Reading an antibody interface with PagR, one side chain at a time

The target is the transcriptional repressor PagR from the Bacillus cereus group: MIIITNPKIECMDFEENSELLKIMGHPMRLKIIYELHKHKMLNGMQITNILNLPQSTVSQHICKMKGKILKGNRKGLEIYYSISNPKVEKIITLLIPNK

The starting binder is an antibody Fv with a heavy and a light chain: VH: QVQLVQSGAEVKKPGSSVKVSCKASGYTFTDYLISWVRQAPGQGLEWMGRINPYYGNTNYAQKFQGRVTITADKSTSTAYMELSSLRSEDTAVYYCARGGKPPPKPWALDYWGQGTTVTVSS VL: QSVLTQPPSASGTPGQRVTISCSGSSSDFGRAPVNWYQQLPGTAPKLLIYDNNKRPRGVPDRFSGSKSGTSASLAISGLQSEDEADYYCAAGLKKPTTLVFGGGIKLTVL

Predicted complex (target, then binder):
Amino acid sequence: MIIITNPKIECMDFEENSELLKIMGHPMRLKIIYELHKHKMLNGMQITNILNLPQSTVSQHICKMKGKILKGNRKGLEIYYSISNPKVEKIITLLIPNK
Amino acid sequence: QVQLVQSGAEVKKPGSSVKVSCKASGYTFTDYLISWVRQAPGQGLEWMGRINPYYGNTNYAQKFQGRVTITADKSTSTAYMELSSLRSEDTAVYYCARGGKPPPKPWALDYWGQGTTVTVSS
Amino acid sequence: QSVLTQPPSASGTPGQRVTISCSGSSSDFGRAPVNWYQQLPGTAPKLLIYDNNKRPRGVPDRFSGSKSGTSASLAISGLQSEDEADYYCAAGLKKPTTLVFGGGIKLTVL
Repeated sequence: MIIITNPKIECMDFEENSELLKIMGHPMRLKIIYELHKHKMLNGMQITNILNLPQSTVSQHICKMKGKILKGNRKGLEIYYSISNPKVEKIITLLIPNK
Repeated sequence: QVQLVQSGAEVKKPGSSVKVSCKASGYTFTDYLISWVRQAPGQGLEWMGRINPYYGNTNYAQKFQGRVTITADKSTSTAYMELSSLRSEDTAVYYCARGGKPPPKPWALDYWGQGTTVTVSS
Repeated sequence: QSVLTQPPSASGTPGQRVTISCSGSSSDFGRAPVNWYQQLPGTAPKLLIYDNNKRPRGVPDRFSGSKSGTSASLAISGLQSEDEADYYCAAGLKKPTTLVFGGGIKLTVL
């Protein structure tokens, strides 16, 4: 009797990783991720000033990344963001290795 | 030594454009924002806009939206400000200034160029 | 649209302490750090105070800043003749993202 391992078990990793890359795959989101990698934790105002982008644009992109790439912690009146996924840290370091 | 050196004085006619350069030295150009500020004769300081030289993103004061273009050339560590459709009230000294490193001081303009006099006359 | 208001002039005598004020009309200003600039005649402005009360390297400690609510102050103790200049307050605002300067105050040393 020959037992054949089903390669579709590995497809779950491919689907999850594909979705991660789709979310990352926007120039503005890559810039936000890079600055969060560099500074470790930033609030929305700090990101807006660093990137010199409109606040609404920054908020929209952060919203798309919350839960899968970023986590937010409320500290007083501000929400501070950080990268929550170790794969994202490795990917951004590979793509943009130095400042 | 941090230095911002601007291009020389310009005399322009109404309706034309002017492009002022600002060459930075003594620091990592792409780490800091560059603002442009003008001062009409006998008047106060007026912020025109700001660029992030690393990303190329710009933000303009509402008054200048549509007439001002701010750019940066990373290879020469030079920022540029172009103001179009010039009028006599655009006669002023134009300064470039380096912002402090964004966290913690994104708006502190810690080093200034020497200024470029632009005269718009008919 | 936001305006920072400064008195047009102030004066003092050598050795005196003078206080220069700056006030904002928007709620955005109440939360914004205030910076101060000194402009000597015929020269570019120089950063004098940042983040309300911090001095850049090379600025003497006789210059001090403070902020309370929508009001900010620059104090100069031990006034010297070379302090005769224009002084500007400034704040970075977020709605919209902009840098606003006060109208400037001419300090005369008598």

The site is largely helical, running from target Lys31, Tyr34 and Glu35 to Asn49, Ile50 and Leu51, then into a loop at Asn52 and Leu53. Heavy CDR-H2 and CDR-H3 make most of the starting contacts. Numbering is sequential along each chain. All structures and outcomes here are computed, not measured, and may be mistaken.

What happens when heavy K101D reverses a charge in CDR-H3? Predicted affinity falls. Heavy Lys101 has no steady contact with the target, and the aspartate variant cannot be placed reliably, so the contacts do not explain the loss. The starting design remains the current lead.

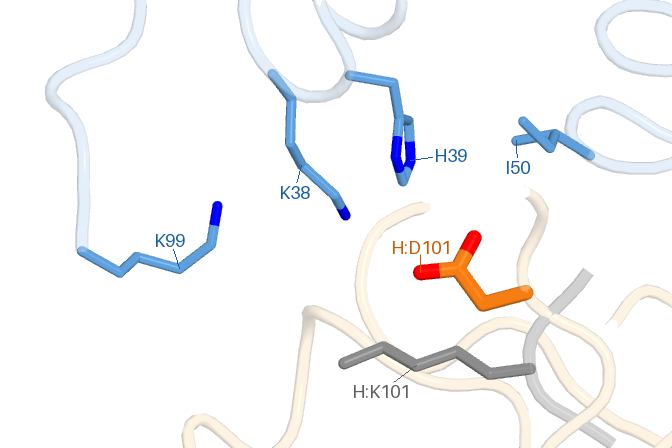
Heavy K101D near target Lys38, His39 and Ile50, with the old side chain in gray, the new one in orange and target residues in blue. Throughout, dashed lines are the polar contacts of just the one model drawn; the text follows the consensus of the predictions, so the two can differ.

How does heavy P103S, further along that loop, fare? The variant is expected to be a weaker binder. Heavy Pro103 rests against target His39 and Ile50, while the serine variant's pose is uncertain. The ring may supply both a packing surface and a restraint on the loop.

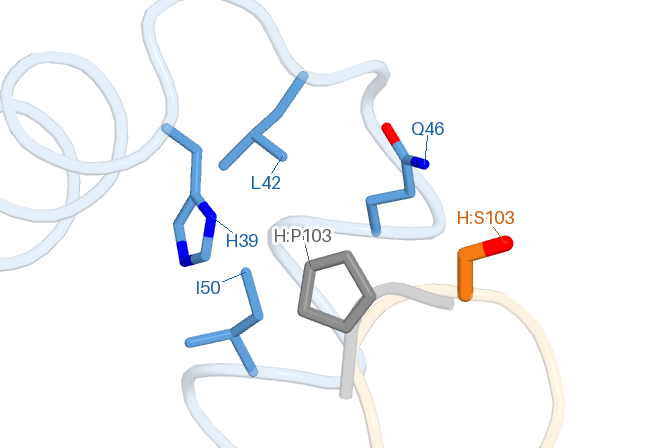
Heavy P103S with target His39, Leu42, Gln46 and Ile50.

What does removing a CDR-H2 side chain with heavy R50G do? Predicted binding is weaker. Heavy Arg50 hydrogen-bonds to target Asn49 and Asn52. No dependable pose emerges with glycine, but losing the arginine's reach and hydrogen-bond donors is a likely cause.

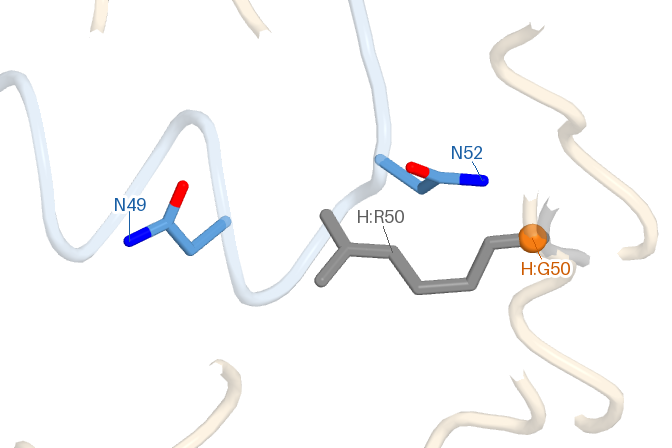
Heavy R50G with target Asn49 and Asn52.

Does heavy T58N, a polar exchange in CDR-H2, make a difference? Predicted affinity is essentially unchanged, and the current lead stays. Both residues only graze target Asn52, which may be why the exchange matters so little.

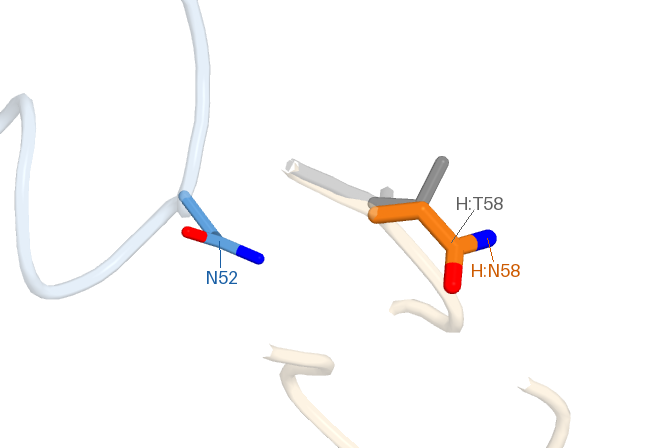
Heavy T58N beside target Asn52.

And the opposite exchange next door, heavy N57T? Predicted affinity rises sharply, and this becomes the current lead. Both residues hydrogen-bond to the backbone of target Leu51, make a backbone hydrogen bond with target Asn52, and lie against target Asn52 and Leu53. These contacts do not explain the gain. Perhaps the less flexible, branched threonine holds the same arrangement more readily.

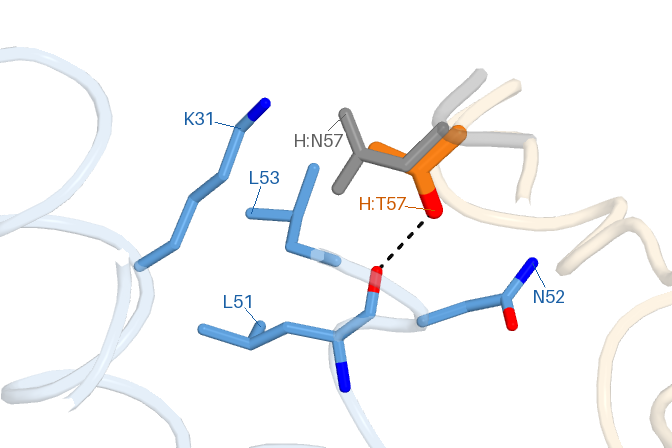
Heavy N57T with target Leu51, Asn52 and Leu53.

What comes of placing an aromatic ring in CDR-H1 with heavy L33Y? The modelled interface deteriorates badly, so leucine stays. Heavy Leu33 just brushes target Asn49 and Ile50. Tyrosine may be too large for that space, though the variant yields no trustworthy pose to confirm it.

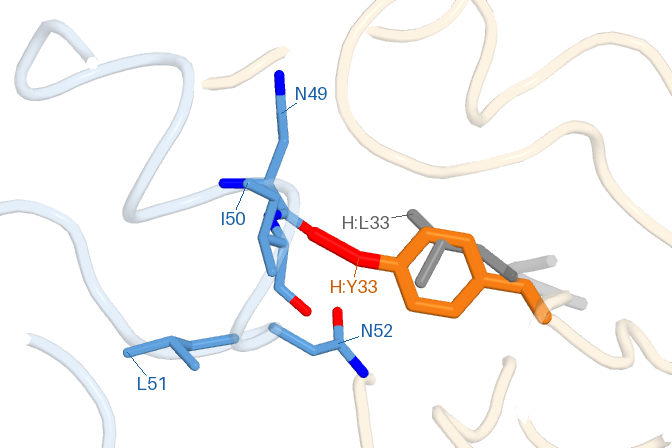
Heavy L33Y with target Asn49, Ile50, Leu51 and Asn52.

How does the interface respond to light T97L in CDR-L3? The change is expected to enhance affinity and is carried forward. Light Thr97 scarcely reaches target Thr48 and Gln55, whereas leucine settles against target Thr48 and Asn52. Heavy Thr57 stops packing against target Asn52, but the longer nonpolar side chain seems to more than compensate.

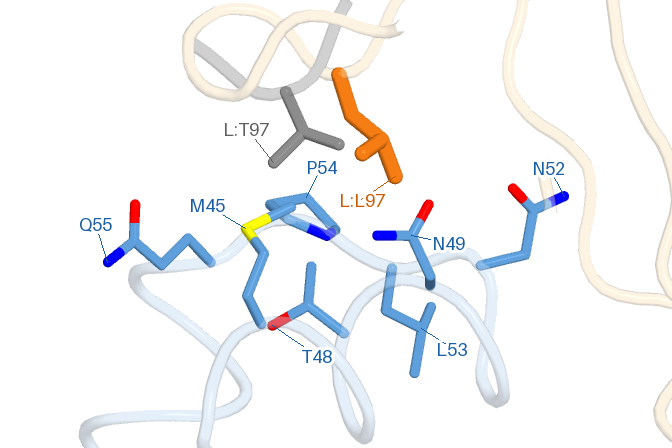
Light T97L with target Thr48, Asn52 and Gln55.

What if heavy T57I keeps the branch but drops the hydroxyl? Predicted binding is weaker than for the current lead. Isoleucine lies against target Leu51 and Asn52 and keeps the backbone hydrogen bond with the latter, but loses the bond to the Leu51 backbone and the contact with Leu53. New contacts from heavy Arg50 and Asn59 apparently do not cover the loss.

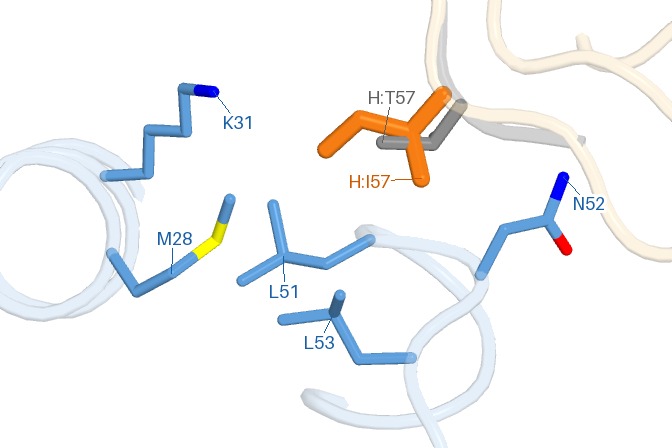
Heavy T57I with target Leu51, Asn52 and Leu53.

Where does heavy W107L in CDR-H3 take the design? It is expected to be a much weaker binder and is set aside. In the current lead, heavy Trp107 hydrogen-bonds to target Asn49. Leucine can only pack there, and that asparagine also loses its hydrogen bond from heavy Arg50 and its contact with heavy Pro106. Salt bridges appear from heavy Asp31 to target Lys38 and from light Arg31 to target Glu78, yet the network around target Asn49 seems to matter more.

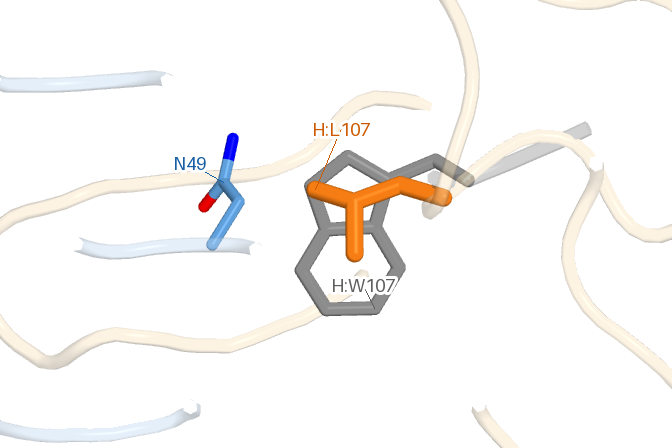
Heavy W107L beside target Asn49.

What does a positive charge in CDR-H2, from heavy Y55R, bring? Predicted affinity falls steeply. Heavy Tyr55 lies against target Lys31, Glu35 and Leu51 and hydrogen-bonds to Glu35. Arginine could in principle pair with that glutamate, but the variant finds no convincing pose, suggesting that charge cannot replace the ring's fit.

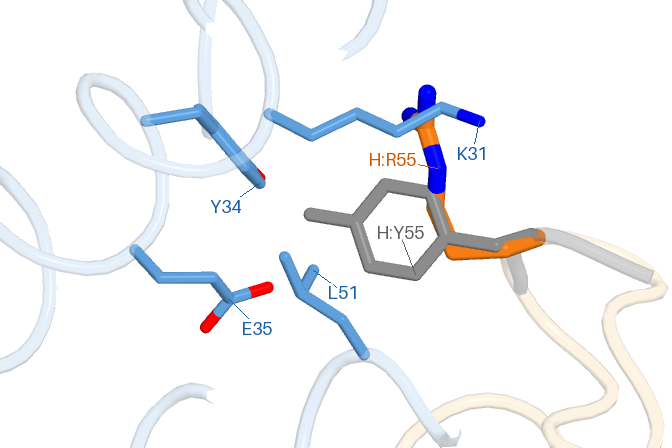
Heavy Y55R laid onto the earlier design's pose, with target Lys31, Tyr34, Glu35 and Leu51.

What follows when light K94G removes a side chain from CDR-L3? Predicted binding is stronger, and the change joins the current lead. Light Lys94 leans on target Met45, while glycine only skims target Met45 and Gln55. Reduced contact does not itself explain the gain; glycine may let the loop relax.

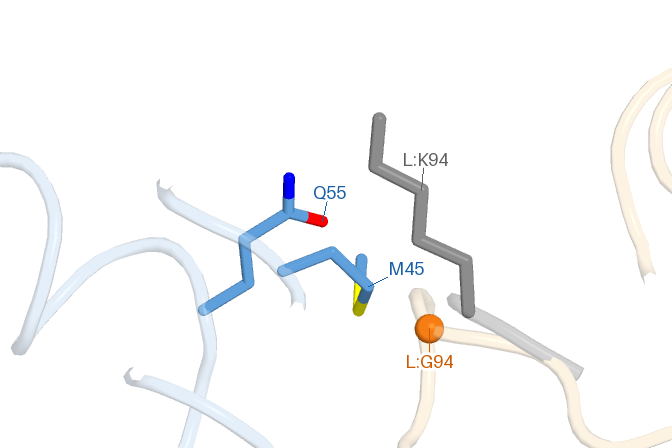
Light K94G with target Met45 and Gln55.

How does a negative charge fare in heavy Y55D? It is expected to reduce affinity greatly. The pose is unresolved, but aspartate would probably give up tyrosine's packing against target Lys31 and Leu51 and put a like charge beside target Glu35.

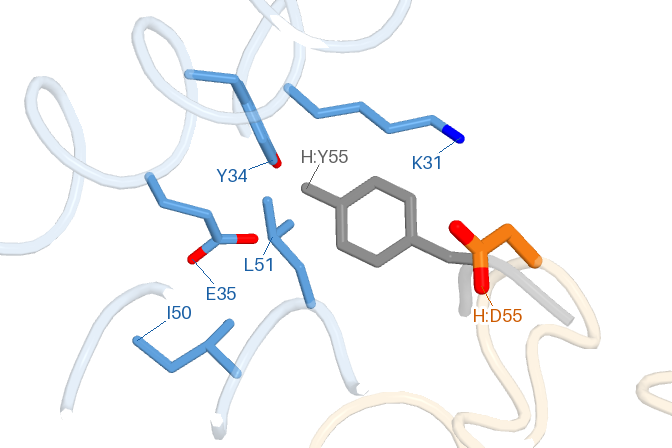
Heavy Y55D laid onto the earlier design's pose, with target Lys31, Glu35 and Leu51.

Does moving a side-chain branch, as in heavy L33I, matter? The modelled interface deteriorates, and the current lead stands. Isoleucine keeps leucine's faint contact with target Asn49 but not with Ile50, while heavy Arg50 gains a bond to the target Asn49 backbone. Together with the L33Y round, this suggests that shape counts here despite the sparse contact.

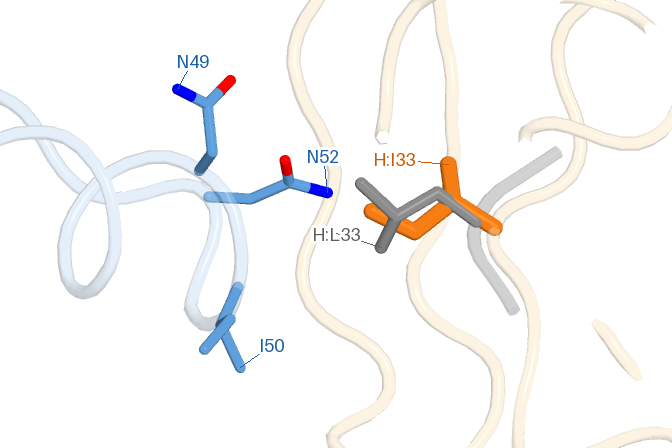
Heavy L33I with target Asn49, Ile50 and Asn52.

What about the smaller side chain of heavy T57A? Predicted affinity falls. Alanine keeps the backbone hydrogen bond with target Asn52 but loses threonine's hold on target Leu51 and Leu53. Heavy Arg50 trades a backbone bond with target Asn52 for one with Asn49, and heavy Asn59 gains packing on target Asn52. As with isoleucine, the missing hydroxyl is a plausible cause.

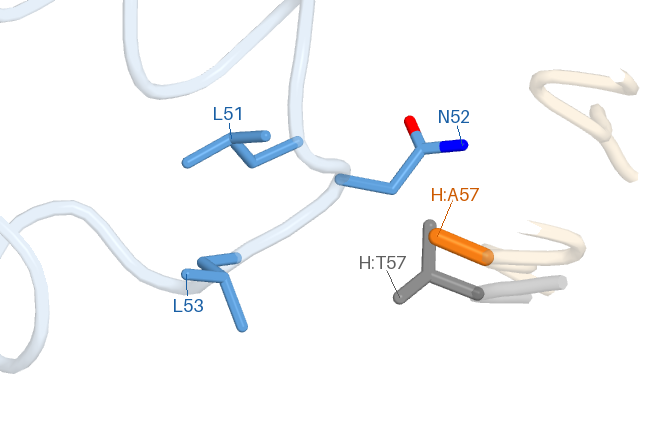
Heavy T57A with target Leu51, Asn52 and Leu53.

How does a neutral amide do in heavy Y55Q? Predicted binding is far weaker. Glutamine could donate a hydrogen bond to target Glu35, as tyrosine does, but has no broad ring to lay against target Lys31 and Leu51. With no reliable pose, that explanation remains an inference.

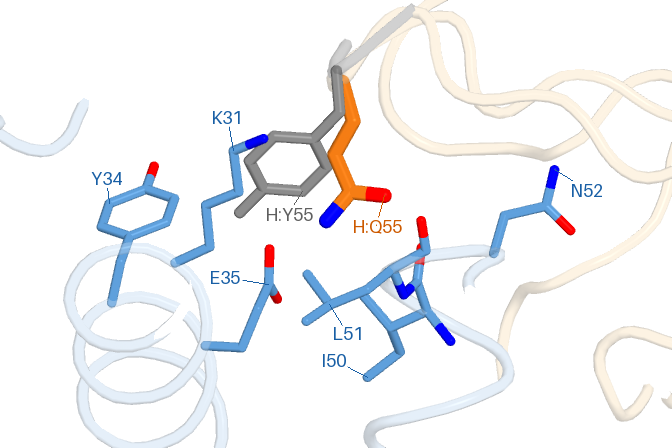
Heavy Y55Q laid onto the earlier design's pose, with target Lys31, Glu35 and Leu51.

And the same amide in CDR-H3, through heavy P103Q? The change is expected to reduce affinity. In the current lead, proline sits against target His39, Leu42 and Gln46. Glutamine keeps those contacts, reaches target Ile50 and adds a hydrogen bond to Gln46. Since serine also loses here, proline's rigidity may be worth more than extra contact.

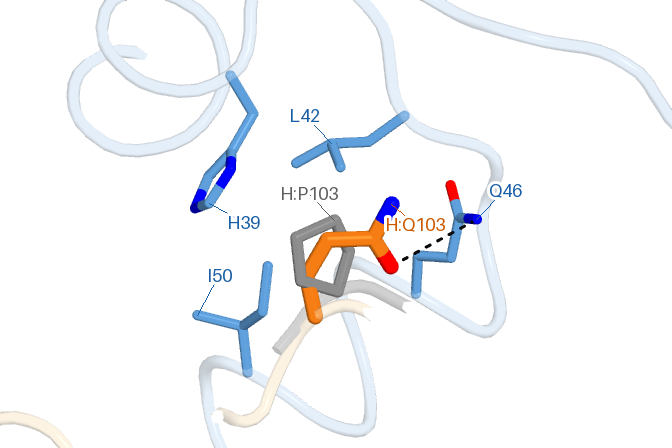
Heavy P103Q with target His39, Leu42, Gln46 and Ile50.

What does heavy Y55R do now that light Gly94 is in place? The variant is again expected to be a much weaker binder, and its placement is again uncertain. Tyrosine's fit against target Lys31, Glu35 and Leu51 appears to remain important.

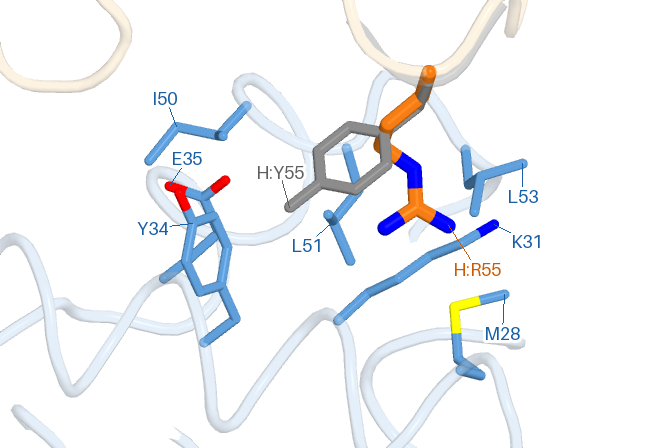
Heavy Y55R laid onto the earlier design's pose, with target Lys31, Tyr34, Glu35 and Leu51.

The best design overall carries heavy N57T, light T97L and light K94G. Its interface is modelled with confidence, and it is expected to be a much stronger binder than the start: VH: QVQLVQSGAEVKKPGSSVKVSCKASGYTFTDYLISWVRQAPGQGLEWMGRINPYYGTTNYAQKFQGRVTITADKSTSTAYMELSSLRSEDTAVYYCARGGKPPPKPWALDYWGQGTTVTVSS VL: QSVLTQPPSASGTPGQRVTISCSGSSSDFGRAPVNWYQQLPGTAPKLLIYDNNKRPRGVPDRFSGSKSGTSASLAISGLQSEDEADYYCAAGLGKPLTLVFGGGIKLTVL

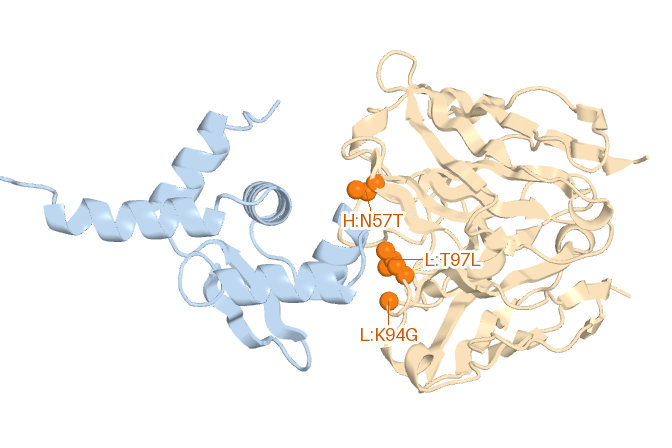
The whole final complex, with the target in pale blue, the binder in pale orange and the side chains that differ from the start as orange spheres.

Against PagR, the predictions favor a binder that surrounds the target stretch from Thr48 to Leu53. Heavy Arg50 and Trp107 provide hydrogen-bond donors for target Asn49, with the arginine also engaging target Asn52. Heavy position 57 does best with threonine, compact and able to bond to the target backbone, and light position 97 with a nonpolar leucine against target Thr48 and Asn52. Nearby, the predictions favor tyrosine's ring and hydroxyl at heavy 55, a rigid proline at heavy 103 and glycine over lysine at light 94.

They disfavor charged or amide replacements for heavy Tyr55, a larger or differently branched residue at heavy Leu33, charge reversal at heavy Lys101, and removing the donors around target Asn49. Added contacts alone do not ensure higher predicted affinity.